Q: The target is a hemerythrin-like domain-containing protein from Comamonadaceae.

Target sequence: MISPRTQIDLFDFLDETHRQLQRHLVLLRSVVEACQVGHLDAAERLRARQVLHFFNGEARQHHLDEENHIFPVLAASSDEALVAAARRLRQDHGWLEENWLHIEPAVAAISAGNQWFDSAELLHALEVFEALYLDHLLLEESLAYPEAHKRLQAYDRAGMGREMAQRRSARPAAASA

Starting minibinder sequence: MSAAERLAARLKREVRRRISEARARGEDLKEEAEAIRRAAKILKKEGKVTLEEMAELIDLAQELAAQ

Folding the sequences together gives this model.
């Protein structure tokens, strides 16, 4: 026996990113709540920067992973419910990205030690963002990921993993000059 | 102790008990962990646990799935 794994499973990677999303939502709430009670010290500024880096970076890459490799599998299905789910999930990405753009300037201000924003409005925006993410992740985990898993072959998943890694590490070919 | 704190504590104990039972029976813990993670999100959506309590349950389920 023994067939050691030679590459990272696509769905294990996607699932880990969902756990990172959940952790950063908790961190974001912690930062916003600390701001409401006036506790903006160096540690809270660092946490705000961590939240910014995640939602401006890996969270966006995660949306591209799904848009490139998961949603098209569902959209190509003859099952109208799966086609509708893919459309809804793609639309969710637009709403999540729009909601992050509403929150992001306040988090950036926190990271710089500034509280020019209305804290109650920020908390409300956060609650909308949290709810939207939670519904989105539930749909992906309960429907989209299992259905895509059934339809993808091992070769497709390995190539998808390579594209995902290359997109994260790539600089335009001009940078190599 | 709030109602959410009591629920979260009970759920953590139940997760640990179910894993012990699953191991005794040789059951696949990965599917159990996935179900627990989904349930934690649903409880948060229903307002029955806080975001932090949801995250704790999810982390516990992942730790157990990694055994």
């Amino acid at each position: 026996m023994i067939s050691p794994r030679t590459q990272i499973d696509l769905f294990d990677f996607l699932d880990e990113t969902h756990r990172q999303l959940q952790r950063h939502l908790v961190l974001l709430r912690s930062v916003v709540e600390a701001c409401q009670v006036g506790h903006l010290d160096a540690a809270e500024r660092l946490r705000a920067r961590q939240v910014l880096h995640f939602f401006n970076g890996e969270a966006r890459q995660h949306h591209l992973d799904e848009e490139n490799h998961i949603f098209p599998v569902l959209a190509a299905s003859s099952d109208e419910a799966l086609v509708a789910a893919a459309r809804r999930l793609r639309q969710d990405h637009g709403w999540l990205e729009e909601n992050w753009l509403h929150i992001e300037p306040a988090v950036a201000a926190i990271s710089a030690g500034n509280q020019w924003f209305d804290s109650a409005e920020l908390l409300h925006a956060l609650e909308v963002f949290e709810a939207l993410y939670l519904d989105h992740l539930l749909l992906e985990e309960s429907l989209a990921y299992p259905e895509a898993h059934k339809r993808l072959q091992a070769y497709d998943r390995a190539g998808m993993g390579r594209e995902m890694a290359q997109r994260r590490s790539a600089r335009p070919a001009a940078a190599s000059a | 102790m709030s109602a959410a704190e009591r629920l979260a504590a009970r759920l953590k104990r139940e997760v640990r008990r179910r894993i012990s039972e699953a191991r005794a029976r040789g059951e696949d813990l990965k599917e159990e962990a996935e179900a627990i993670r989904r349930a934690a999100k649903i409880l948060k959506k229903e307002g029955k646990v806080t975001l932090e309590e949801m995250a704790e349950l999810i982390d516990l389920a992942q730790e157990l799935a990694a055994q």

A: Every structure and binding effect discussed here is a computed prediction, not a measurement.

Q: With A55V+I58D, does the binder become less sticky toward the target?

A: No, it is predicted to become far stickier, and this mutant becomes the incumbent. Both positions lie on binder helix 3. A55 only grazes target V26, whereas the larger V55 packs against target Q22 and V26. I58 rests on target R19 and Q22, while D58 hydrogen-bonds to Q22. Fuller packing and a polar partner for Q22 may both help, but their contributions cannot be separated.

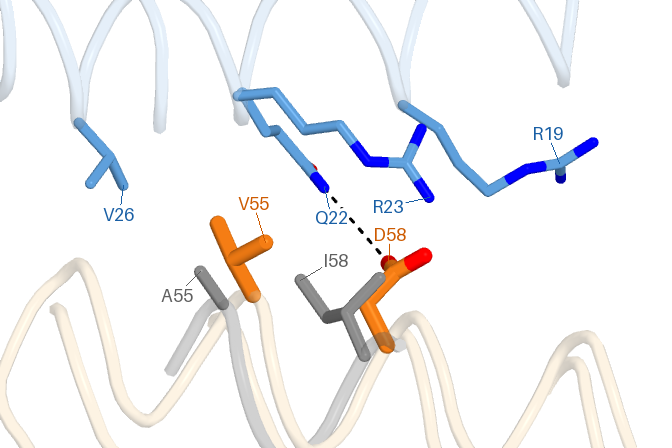
A55V+I58D is shown near target R19, Q22, R23 and V26, with old side chains gray, new ones orange and target residues blue. These views use one predicted model apiece and draw its polar contacts as dashes; the text goes by what most predictions agree on, which may be fewer bonds.

Q: After adding A8F, does binding go down?

A: No, predicted binding goes up, and A8F is kept. Neither alanine nor phenylalanine at this helix 1 position steadily touches the target. Elsewhere, binder K30 gains a salt bridge with target D12, binder R38 packs against target E141, and binder E34 comes near the like-charged target D15. The ring may adjust how the binder's helices sit together, but no direct contact explains the gain.

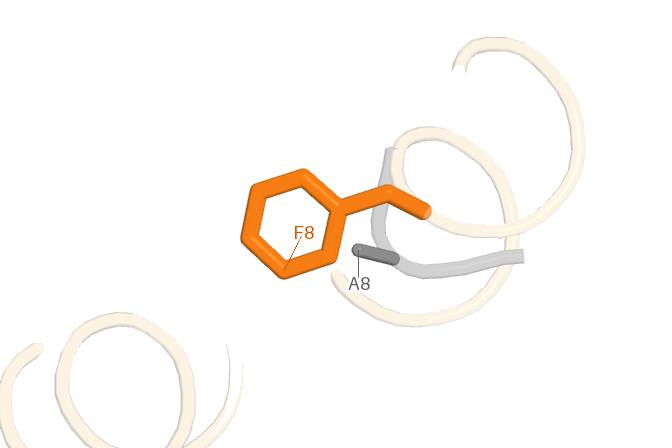
A8F is shown with no target residue close enough to draw.

Q: Does E34R leave affinity unchanged?

A: No, predicted affinity increases, so E34R joins the incumbent. On helix 2, E34 holds a negative charge near target D15. R34 instead forms salt bridges with target D12 and D15 and lies against D15. Reversing the charge probably turns repulsion into attraction.

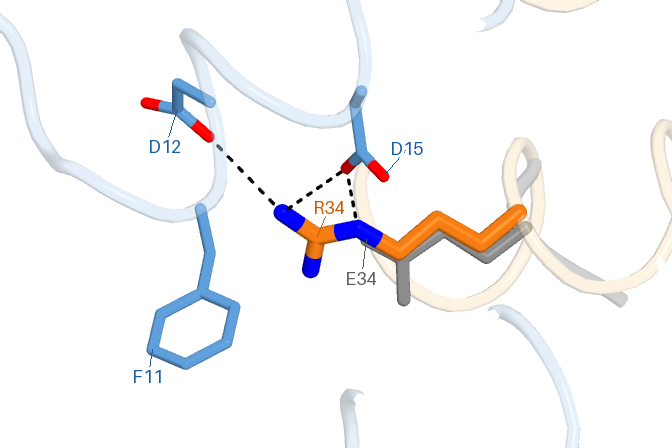
E34R is shown with target F11, D12 and D15.

Q: What is the expected effect of R38N+Q62D?

A: It is expected to diminish binding, so the incumbent stays. On helix 2, R38 packs against target L138, E141 and S142, and the shorter N38 misses E141. On helix 3, D62 replaces a hydrogen bond to target R19 with a salt bridge. Binder R34 also loses its bridge to target D12, and binder R34 and R37 stop packing against target D15. These losses may outweigh the new bridge, though neither mutation can be blamed alone.

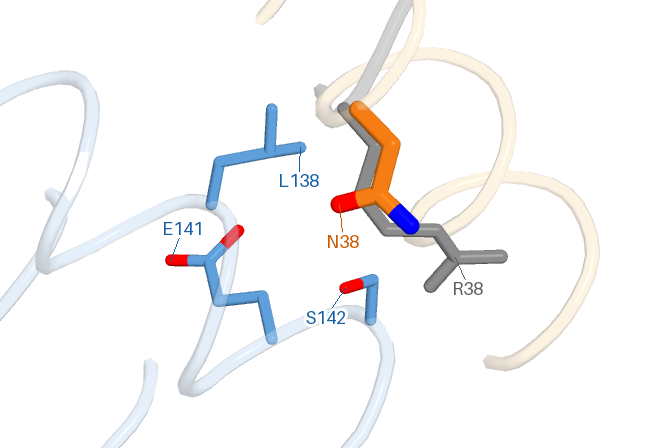
R38N is shown with target L138, E141 and S142.

Q: What is the predicted binding consequence of E52A?

A: None, and it is not kept. Glutamate and alanine at this helix 3 position both just skim target V26, so there seems little to lose. Binder K30 gains packing against target D12 without evident benefit.

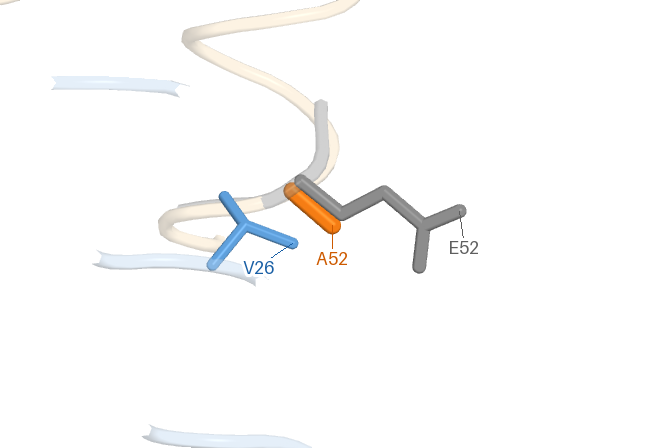
E52A is shown with target V26.

Q: Does Q62E make the binder less sticky?

A: No, it is modelled as about equally sticky, and Q62 stays. Both side chains lie against target R19, with glutamate trading the hydrogen bond for a salt bridge. Meanwhile, binder R37 gains packing on R19 but loses its bridge to target E141 and its packing on target D15 and E141, which may cancel any gain.

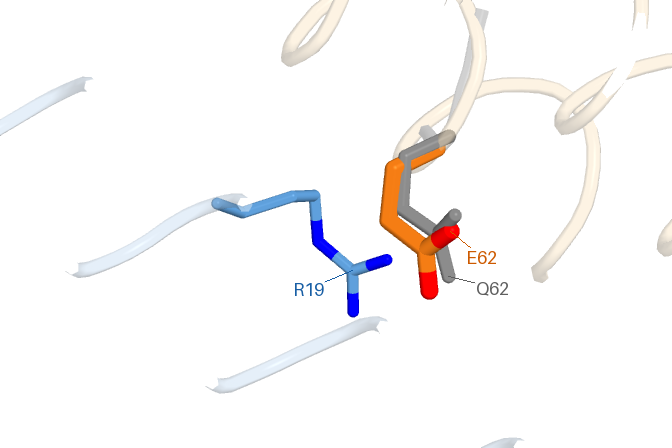
Q62E is shown with target R19.

Q: Does binding go down after A3E+K41Y?

A: No, predicted binding stays about level, and neither mutation is carried forward. Position 3, on helix 1, has no lasting target contact either way. On helix 2, K41 packs against target L134, L137 and L138, hydrogen-bonds to target Q22 and forms a salt bridge with target E141. Y41 packs against all of these and hydrogen-bonds to Q22 and E141, so it appears to do a similar job.

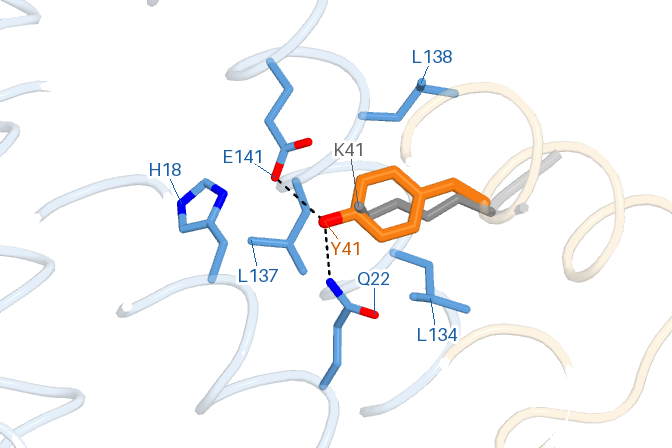
K41Y is shown with target H18, Q22, L134, L137, L138 and E141.

Q: Does D59N leave affinity intact?

A: Yes, computed affinity is essentially intact, and the incumbent stands. D59, on helix 3, forms a salt bridge with target R23, which the neutral N59 hardly reaches. That bridge may be worth little, or new packing between binder R37 and target Q22 may compensate.

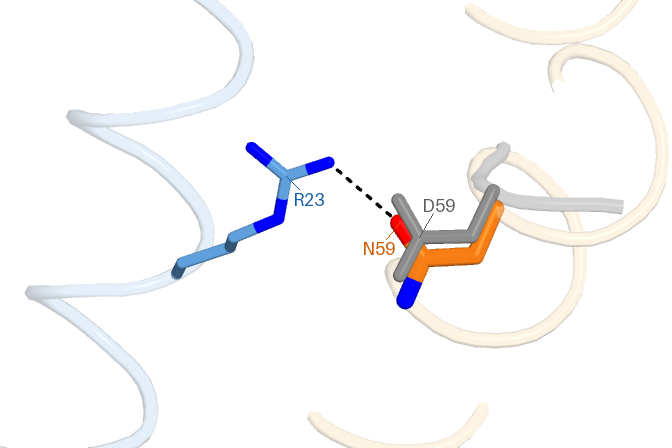
D59N is shown with target R23.

Q: What effect is D58Q expected to have?

A: It is expected to have almost none, so D58 stays. Glutamine gives up packing against target R19 but keeps the hydrogen bond to target Q22. Elsewhere, binder R37 loses hold of target E141, while binder I42 and K44 settle against target L138 and L134, respectively. A negative charge at position 58 seems unnecessary.

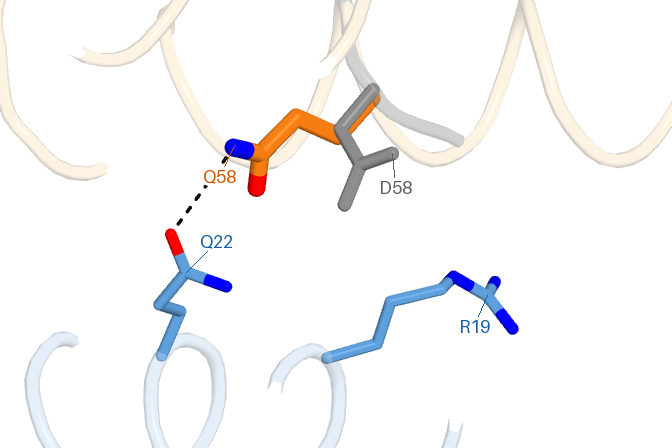
D58Q is shown with target R19 and Q22.

Q: What verdict describes the binding prediction for R37N+R38S?

A: Decline, so both arginines stay. On helix 2, R37 forms salt bridges with target D15 and E141, despite sitting near the positive target R19. N37 makes no steady contact, and S38 only brushes target L138 and E141. Binder Q62 also loses its hydrogen bond to R19. Short, neutral side chains probably lack the reach and charge this surface favors, though each mutation's share is unknown.

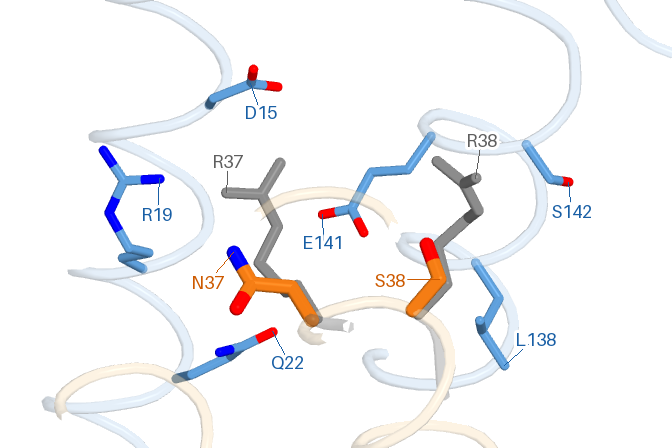
R37N+R38S is shown with target D15, R19, Q22, L138, E141 and S142.

Q: With L51K, is the binder less sticky?

A: Yes, it is predicted to be far less sticky, and the mutant is dropped. L51, on helix 3, nestles against the hydrophobic target residues L25, V26 and L134. The mutant cannot be placed reliably on the target, so its contacts are unknown. The cost of burying a charge in that greasy patch is a likely cause.

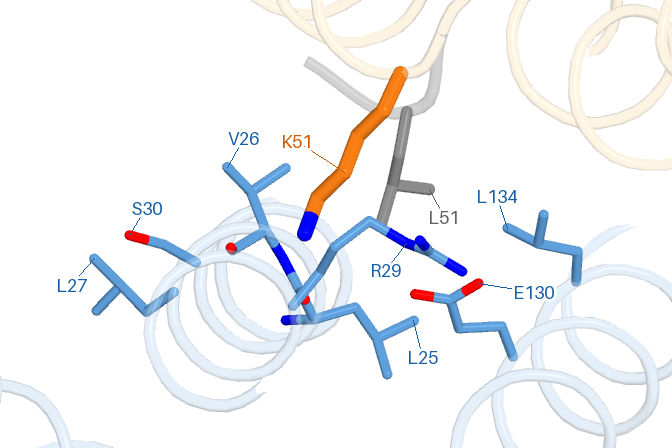
L51K is laid onto the incumbent's pose, near target L25, V26, E130 and L134.

Q: After E52D, does binding fall?

A: No, it stays roughly level in the model, and E52 remains. The shorter acid still only grazes target V26, which fits a peripheral position. Binder L51 loses its packing against target L134 without apparent cost.

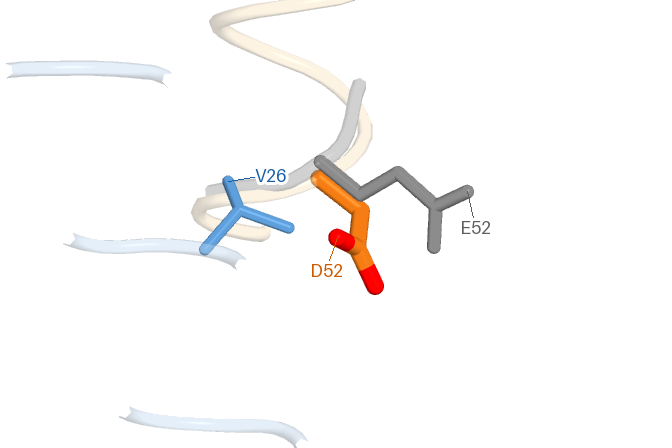
E52D is shown with target V26.

Q: Is affinity intact with K44Q?

A: Yes, predicted affinity is about the same, and the incumbent is unchanged. On helix 2, K44 scarcely meets target L134, while Q44 packs against it. The closer contact seems to add little.

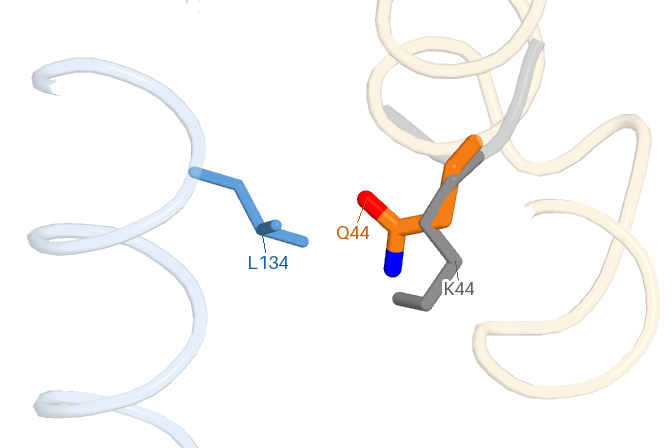
K44Q is shown with target L134.

Q: What is L51Y expected to do to binding?

A: It is expected to weaken binding, so L51 stays. Tyrosine keeps contact with target L25 but exchanges target V26 and L134 for the polar Q22 and E130. Among other shifts, binder R37 stops packing against target E141, and binder D58 against target R19. The bulky, hydroxyl-tipped ring probably fits this patch less well than leucine.

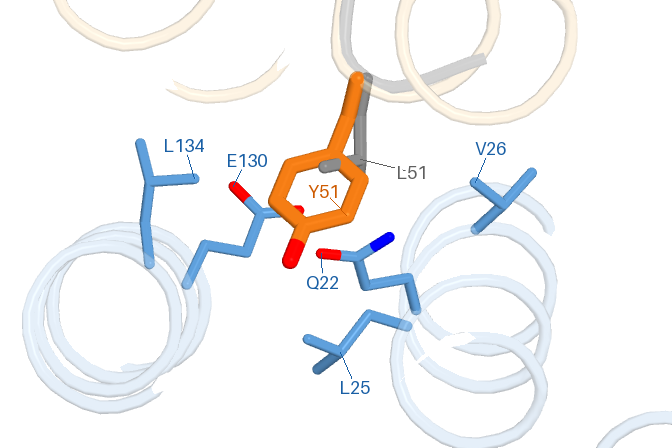
L51Y is shown with target Q22, L25, V26, E130 and L134.

Q: What binding change is predicted for K41Y alone?

A: None, and K41 remains. The ring again covers target L134, L137 and L138 and hydrogen-bonds to target Q22 and E141, giving up lysine's salt bridge. Binder R37 swaps its bridge to target D15 for a hydrogen bond to that residue's backbone, and binder D59 gains a bridge to target R19. Lysine and tyrosine both offer a nonpolar body and a polar tip, which may explain the tie.

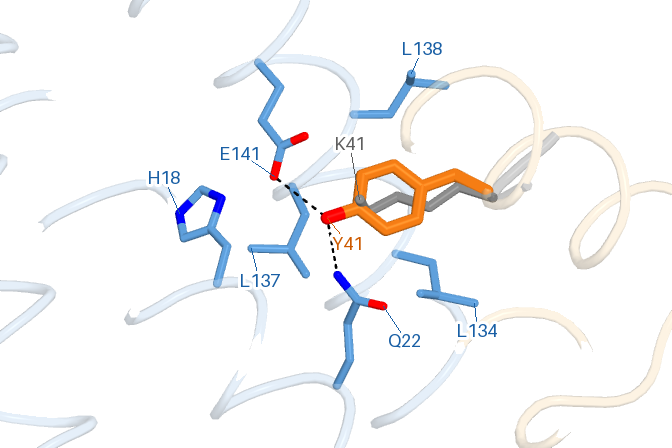
K41Y is shown with target H18, Q22, L134, L137, L138 and E141.

Q: Which design ranks best overall?

A: The one carrying A8F+E34R+A55V+I58D. It is predicted to bind far better than the start, with a confidently modelled interface.

Its sequence: MSAAERLFARLKREVRRRISEARARGEDLKEEARAIRRAAKILKKEGKVTLEEMVELDDLAQELAAQ

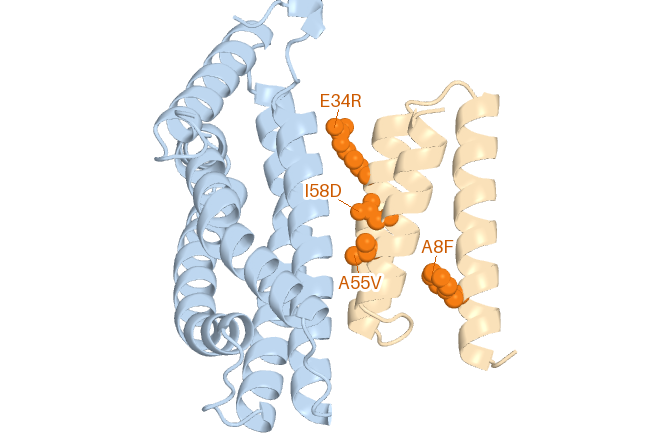
The whole final complex is shown with the target pale blue, the binder pale orange and side chains that differ from the start as orange spheres.

Q: What does this target want from a binder?

A: On binder helix 2, the predictions favor long, positive side chains: K30, R34 and R37 for the acidic target patch at D12 and D15, R38 along target L138, E141 and S142, and K45 opposite target D135. Binder position 41 suits lysine or tyrosine, covering the target's leucines while reaching its Q22 and E141.

On helix 3, they favor leucine at 51 against target L25, V26 and L134, with binder M54 and V55 packing alongside. Polar side chains suit positions 58 and 62, facing target Q22 and R19. Away from the interface, binder F8 is favored, presumably for indirect reasons.

Binder positions 44, 52 and 59 tolerate the mutations tried, and an extra contact does not always improve predicted binding. The predictions argue against an acid at 34, the pairs R37N+R38S and R38N+Q62D, and tyrosine or, above all, lysine at 51.